Mutating a nanobody against a Dokdonia response regulator receiver protein

The target is a response regulator receiver domain-containing protein from Dokdonia.

Target sequence: MQGINRIVIAHRNQGIIDTITAHIALKYHITCKTTNDGFVALRNILKLGPELVIIEADLPYLNATDIIRCINKKGYTTKFIVITPDISIKLPCVSETKKVRTLPCHTQVIKTSYNPDNLNPLLELIDQIEIKQRKISY

Starting nanobody, numbered sequentially along the chain: QVQLVESGGGLVQAGGSLRLSCAASGSSLSKYAVGWYRQAPGKQRELVAAITTKSRTPYADSVKGRFTLSRDNAKNTVYLQMNSLKPEDTAVYYCNVLNRDQYWGQGTQVTVSS

Predicted starting complex, target first:
Amino acid sequence: MQGINRIVIAHRNQGIIDTITAHIALKYHITCKTTNDGFVALRNILKLGPELVIIEADLPYLNATDIIRCINKKGYTTKFIVITPDISIKLPCVSETKKVRTLPCHTQVIKTSYNPDNLNPLLELIDQIEIKQRKISY
Amino acid sequence: QVQLVESGGGLVQAGGSLRLSCAASGSSLSKYAVGWYRQAPGKQRELVAAITTKSRTPYADSVKGRFTLSRDNAKNTVYLQMNSLKPEDTAVYYCNVLNRDQYWGQGTQVTVSS
């Protein structure tokens, strides 16, 4: 029962969703809840209480900033991976590089860039988070 | 709505091979990522292989090196070549558009005897 069992993925590009979900299903045997819009993403997060959300920064209806603020205000410890073409965007609760600090946030947020020709760095990031989460959940 | 029909299952001895087919109608398969799933008795359906629209073919660790997924767009068909079959591969095999939670076919039974 411990570790990551509930994952929400929200992205406008179905190819990205398909790549991420196939990787997670094949490697970890987890079926993800997926959507293309921010309002459905928020509803799925509230309903499922996922340990991990993988989300595009700019989604229709609600963007990642709005969703992270809402989830953090509700006290969730959900971990977010935000996919963005511009890693300079400011997001709530972003973990600082090289230094682990106690933030005033309940959630953890990691930004990552999108490369349509090579998604391996994103998949490796997902693998690192899954491994850490399993160790912590013991 | 693309409709998918599985075929090619059967009874085979351990170490044997089968080729499953996933024939599409109603739309071109080239537009879709397709997954092969299996469901053993008493277990949930699990993804074992997928082929993306860019023809990447990820596999579950349990089948890597033994199963090969391919797409023939001219025949509007996806194939799953299963080699070195083991009794634990025994299941009903389904194909579907990846991440589609409805429109499942009847599946095709694969039984691997020891």

None of these binders was made or assayed, so every structure and outcome is a computed prediction.

Round 1 introduces Lys54Asp in CDR2, and the predicted effect is positive. Lys54 has no steady contact, and Asp54 only grazes target Gly15, but the pose shifts. Binder Thr52 now rests against Asp18 on a target helix, and binder Thr53 hydrogen bonds to that aspartate through both backbone and side chain. Binder Asn99 gives up its bonds to target Asp18 and Thr21. The benefit probably comes indirectly, from the reseating of CDR2. This variant becomes the incumbent, the best design so far.

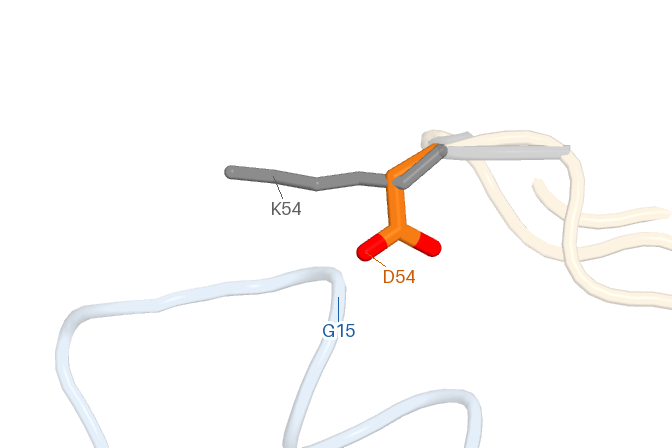
Lys54Asp near target Gly15, with the old binder laid onto the new pose; in close-ups the old side chain is gray, the new one orange and target residues blue. Each close-up shows one of several predicted models, with close polar atoms joined by dashes; the text follows the consensus of the predictions, so the two can differ.

Round 2 tries Ala33Asn/Tyr59Phe, which underperforms badly in silico and yields no reliable binding pose. In the incumbent, Ala33 of CDR1 lies against target Asp18, while Tyr59 of CDR2 only brushes target Leu26. Asparagine may crowd the aspartate, although the loss of the tyrosine hydroxyl could also contribute.

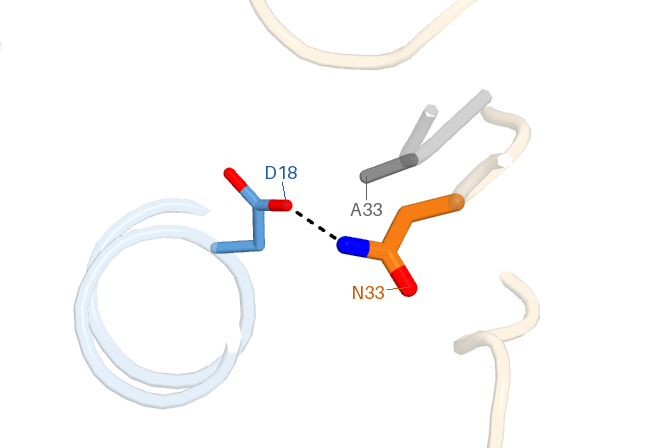
Ala33Asn beside target Asp18.

In round 3, Ala33Gly/Asn99Gln is predicted to be beneficial. Glycine leaves only a faint contact with target Asp18. In CDR3, Asn99 bonds to the backbone of target Cys32, whereas the longer Gln99 bonds to Asp18 and leans on Thr34 in a target strand. Binder Thr53 gains a bond to the backbone of target Gly15, and framework Leu47 takes over from binder Leu98 against target Ala22. Extra room and extra reach may both help, and both mutations are carried forward.

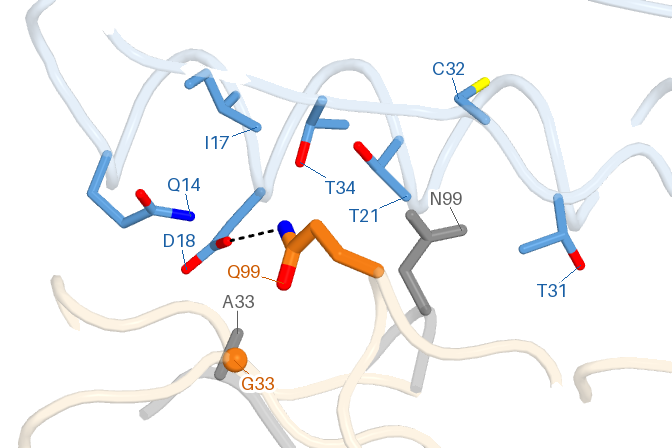
Asn99Gln and Ala33Gly, with target residues including Asp18, Cys32 and Thr34.

Round 4 brings Leu98Lys, and the nanobody is predicted to bind far worse, with no dependable pose. Leu98 of CDR3 sits against target Asp18, so a lysine might seem to offer a salt bridge. The result suggests that the shape and nonpolar surface of leucine matter more here than an opposite charge.

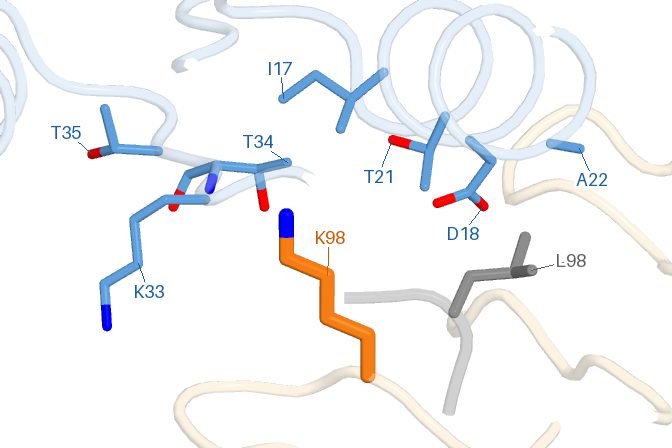
Leu98Lys laid onto the earlier pose, near target Asp18, Thr21 and Ala22.

Round 5 combines Gly33Ala/Thr52Asp/Tyr59Arg, with a strongly negative predicted effect. No convincing complex emerges. Binder Thr52 touches target Asp18, so an aspartate there could set like charges against each other. That explanation is unproven, because the variant also restores a methyl group beside Asp18 and puts a charge near target Leu26.

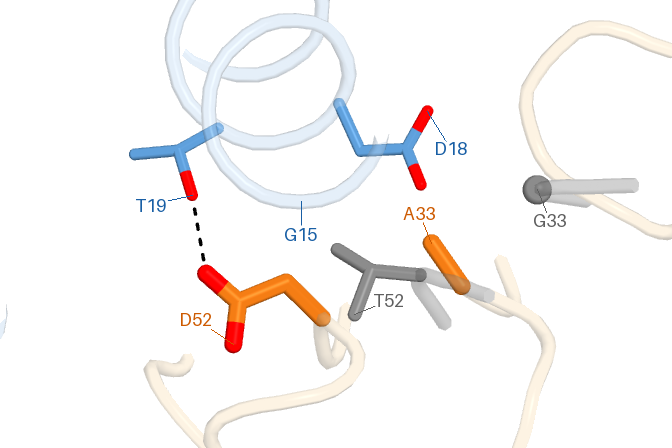
Thr52Asp and Gly33Ala around target Gly15, Asp18 and Thr19.

Thr53Asp/Leu98His, in round 6, is predicted to be highly deleterious and leaves the pose uncertain. Binder Thr53 touches target Gln14 and hydrogen bonds to Gly15 and Asp18. Aspartate would replace its hydroxyl donor with a carboxylate facing another carboxylate. Histidine also displaces the nonpolar Leu98, so either mutation could be responsible.

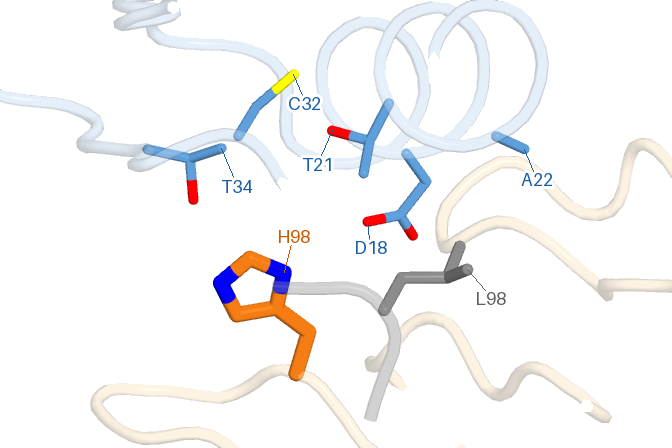
Leu98His laid onto the earlier pose, near target Asp18, Thr21 and Ala22.

Round 7 tests Lys31Asn/Arg56Ile/Asp101Pro, which underperforms the incumbent in silico. Binder position 31 has no steady contact in either form. Arg56 skims target Thr19 and Pro116, Ile56 keeps only the first of these, and binder position 101 stays in light contact with target Thr31. Such small differences do not explain the decline.

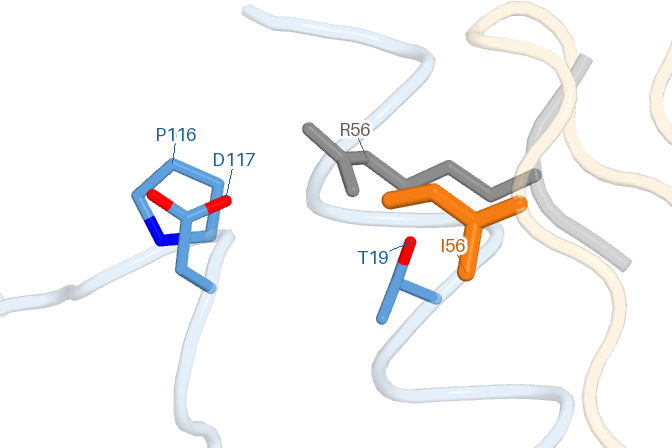
Arg56Ile near target Thr19, Pro116 and Asp117.

With Pro58Asn/Leu98Tyr/Asp101Glu, the round 8 variant is predicted to bind much worse and cannot be placed with confidence. It trades the nonpolar contact between binder Pro58 and target Leu26 for a polar amide, and puts a bulky ring where Leu98 meets target Asp18. Binder Asp101 is peripheral, so the other mutations are likelier causes.

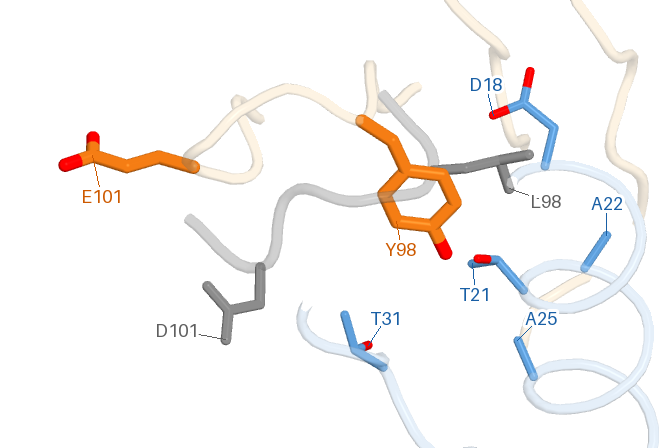
Leu98Tyr and Asp101Glu laid onto the earlier pose, with target residues including Asp18, Ala22 and Thr31.

Round 9 makes Tyr32Phe/Gly33Ser/Leu98Ile, and the predicted effect is sharply negative, without a trustworthy pose. The mutations look conservative, but all three binder positions border target Asp18. Serine adds bulk, isoleucine branches closer to the backbone than leucine, and phenylalanine lacks a hydroxyl. The fit around this aspartate appears to leave little tolerance.

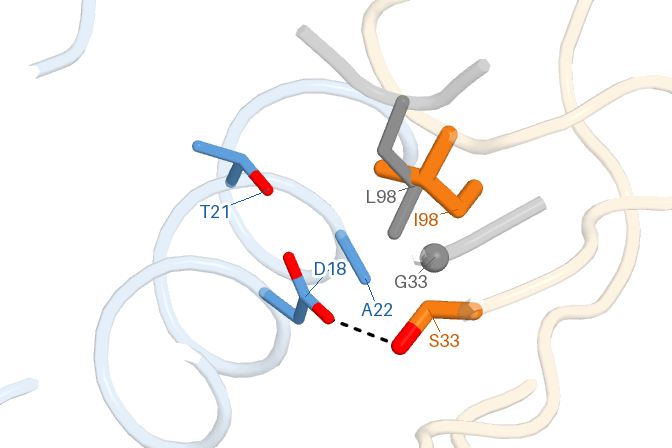
Leu98Ile and Gly33Ser near target Asp18, Thr21 and Ala22.

In round 10, Thr53His/Arg56Ile/Arg100Tyr underperforms by a wide margin in silico. His53 keeps the contact with target Gln14 and the backbone bond to Asp18, but loses threonine's side-chain bond to Asp18 and the bond to Gly15. Binder Gln99 also lets go of target Asp18 and Thr34. Ile56 and Tyr100 merely graze target Thr19 and Lys33, respectively. The thinner hydrogen-bond network is a plausible cause.

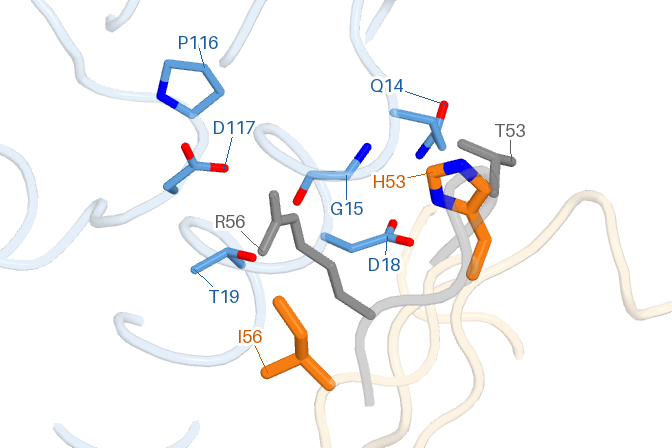
Thr53His and Arg56Ile, with target residues including Gly15, Asp18, Thr19 and Pro116.

Round 11 joins Ala50Tyr/Pro58Leu/Gln99Ile and is predicted to be very deleterious, with no well-defined complex. Tyrosine needs much more room than binder Ala50, which just reaches target Ala22. Leucine reshapes the contact with target Leu26, and isoleucine cannot make the side-chain bond from Gln99 to target Asp18. This round cannot separate their effects.

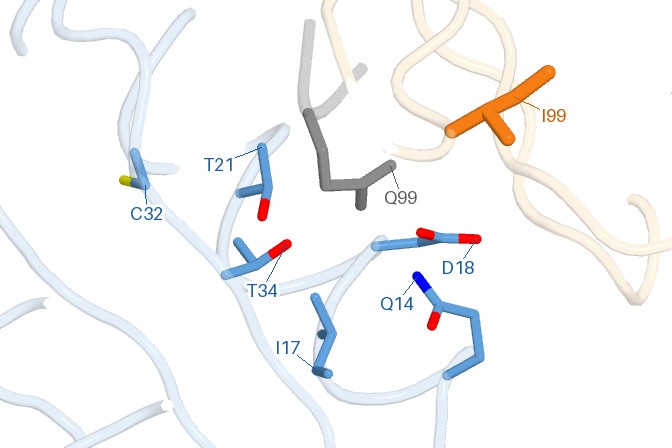
Gln99Ile laid onto the earlier pose, near target Gln14, Asp18 and Thr34.

Round 12 tests Thr52Phe alone, and the nanobody is predicted to bind far worse. Where threonine touches target Asp18, the ring spreads across Asp18, Thr19, Ala22 and His23, and binder Arg56 gains a bond to Thr19. However, binder Thr53 loses its hydrogen bonds to target Gly15 and Asp18. Added surface apparently cannot make up for dislodging a well-placed neighbor.

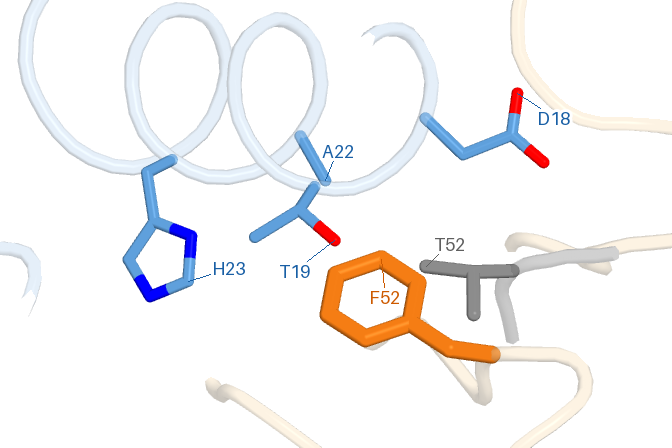
Thr52Phe against target Asp18, Thr19, Ala22 and His23.

For Gly33Ser/Tyr59Trp in round 13, the predicted effect is strongly negative and the pose is unresolved. Both mutations enlarge residues that make only light contact, Gly33 with target Asp18 and Tyr59 with target Leu26. Crowding at position 33 would agree with the earlier variants there, but the tryptophan may be equally to blame.

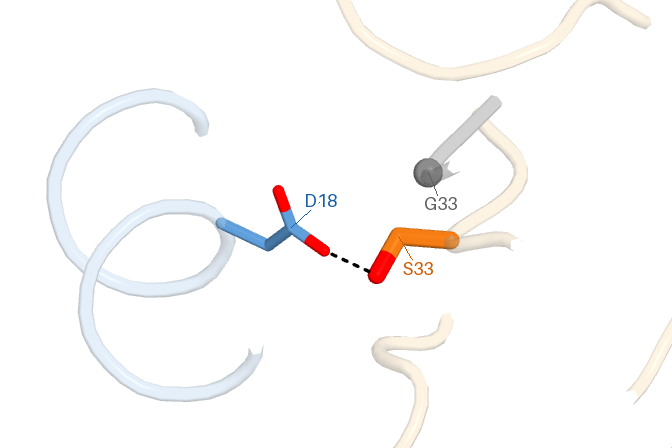
Gly33Ser beside target Asp18.

Round 14 isolates Pro58Leu, which outperforms the incumbent in silico and replaces it. Proline touches target Leu26, whereas leucine lies along Thr19, Ala22 and His23 of the same helix. Broader nonpolar contact probably outweighs the loss of the contact between binder Gln99 and target Thr34. In hindsight, the round 11 result likely arose from the other mutations or their combination with this one.

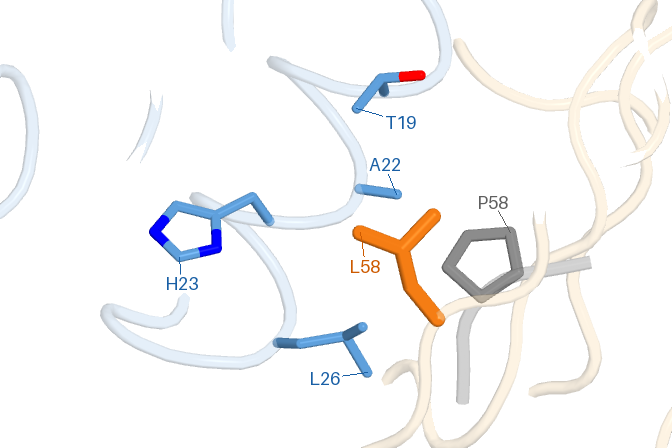
Pro58Leu near target Thr19, Ala22, His23 and Leu26.

Arg56Tyr, in round 15, is predicted to be neutral. In the current incumbent, Arg56 hydrogen bonds to the backbone of target Pro116 and rests on Leu119. Tyrosine exchanges these for contact with target Thr19, apparently an even trade, and arginine stays.

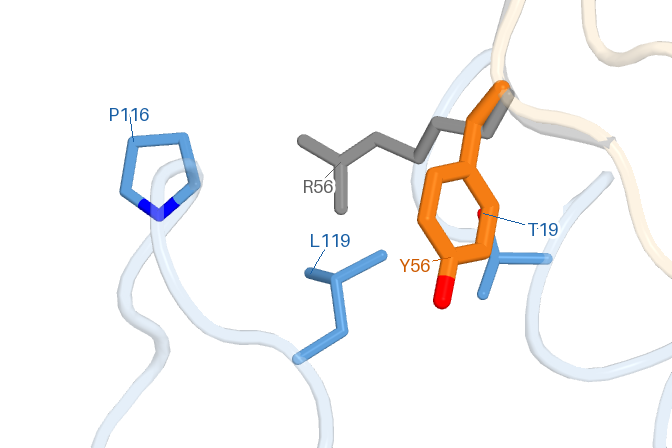
Arg56Tyr among target Thr19, Pro116 and Leu119.

Round 16 makes Leu98Asn, which underperforms severely in silico. Asn98 forms a hydrogen bond to target Asp18 in place of leucine's close packing, and binder Gln99 loses contact with target Thr21. As with lysine, a polar partner for the aspartate seems a poor substitute for the fit of leucine.

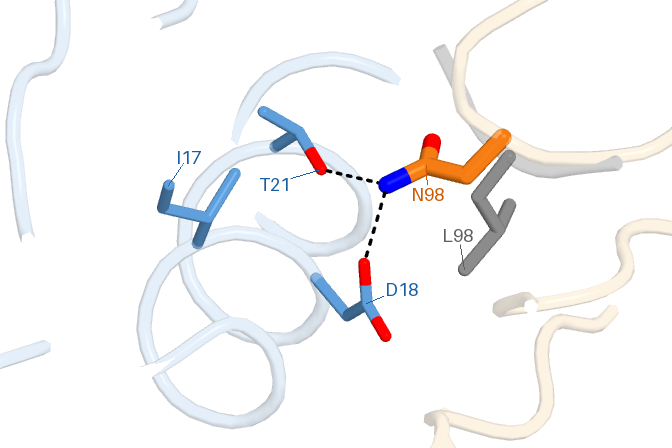
Leu98Asn near target Ile17, Asp18 and Thr21.

Round 17 changes CDR3 with Arg100Asn/Asp101Pro/Gln102Glu, and the variant is predicted to bind better. None of the old residues makes steady contact. Asn100 now lies against target Thr34 and bonds to its backbone and side chain, Pro101 rests on target Thr31, and Glu102 remains clear of the target. Binder Gln99 leaves target Thr21 and bonds to Thr34, while the Gly33 backbone bonds to target Asp18. A firmer hold on the strand may explain the gain, though no mutation is isolated. All three are kept.

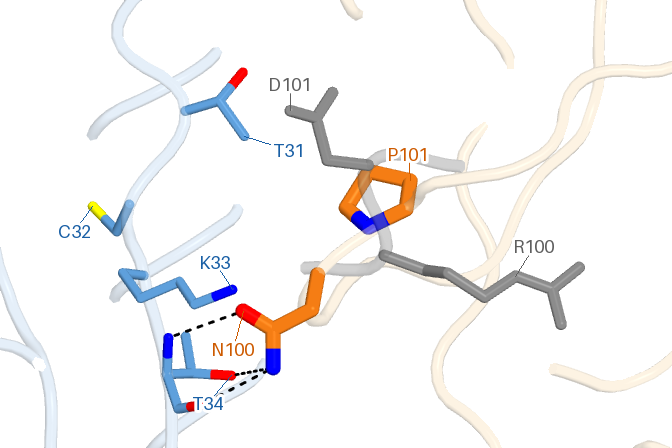
Arg100Asn and Asp101Pro beside target Thr31, Cys32, Lys33 and Thr34, with the old binder laid onto the new pose.

The best design overall is this round 17 variant, which carries Ala33Gly/Lys54Asp/Pro58Leu/Asn99Gln/Arg100Asn/Asp101Pro/Gln102Glu. It is predicted to bind far better than the starting nanobody, and its interface is modelled with confidence.

Final sequence: QVQLVESGGGLVQAGGSLRLSCAASGSSLSKYGVGWYRQAPGKQRELVAAITTDSRTLYADSVKGRFTLSRDNAKNTVYLQMNSLKPEDTAVYYCNVLQNPEYWGQGTQVTVSS

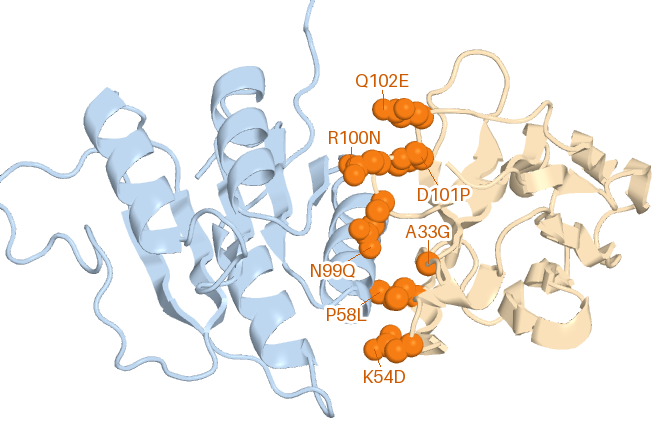
The whole final complex, with the target pale blue, the binder pale orange and side chains that differ from the start as orange spheres.

The predictions favor a binder that closely surrounds target Asp18 with uncharged groups. Hydrogen bonds come from the backbone of Gly33, the amide of Gln99, and the backbone and hydroxyl of Thr53, which also holds target Gly15. Compact Thr52 and nonpolar Leu98 complete the enclosure. Binder Asp54 appears to help by influencing the pose.

Farther along the helix, target Ala22, His23, Ala25 and Leu26 suit aliphatic side chains, supplied by binder Leu47 and Leu58. Target Thr34 suits amides, supplied by Gln99 and Asn100, with Pro101 on nearby target Thr31. At the edge, binder Gln44 bonds to target Gln133 in the model, and position 56 accepts arginine or tyrosine about equally.

The predictions disfavor replacing Leu98 with lysine or asparagine and putting a large ring at position 52. Evidence from combined mutations also argues, less firmly, against other replacements of Leu98, enlarging Gly33, changing Thr53 or placing an acidic side chain against target Asp18. New contacts are expected to help most when they leave the fit around that aspartate intact.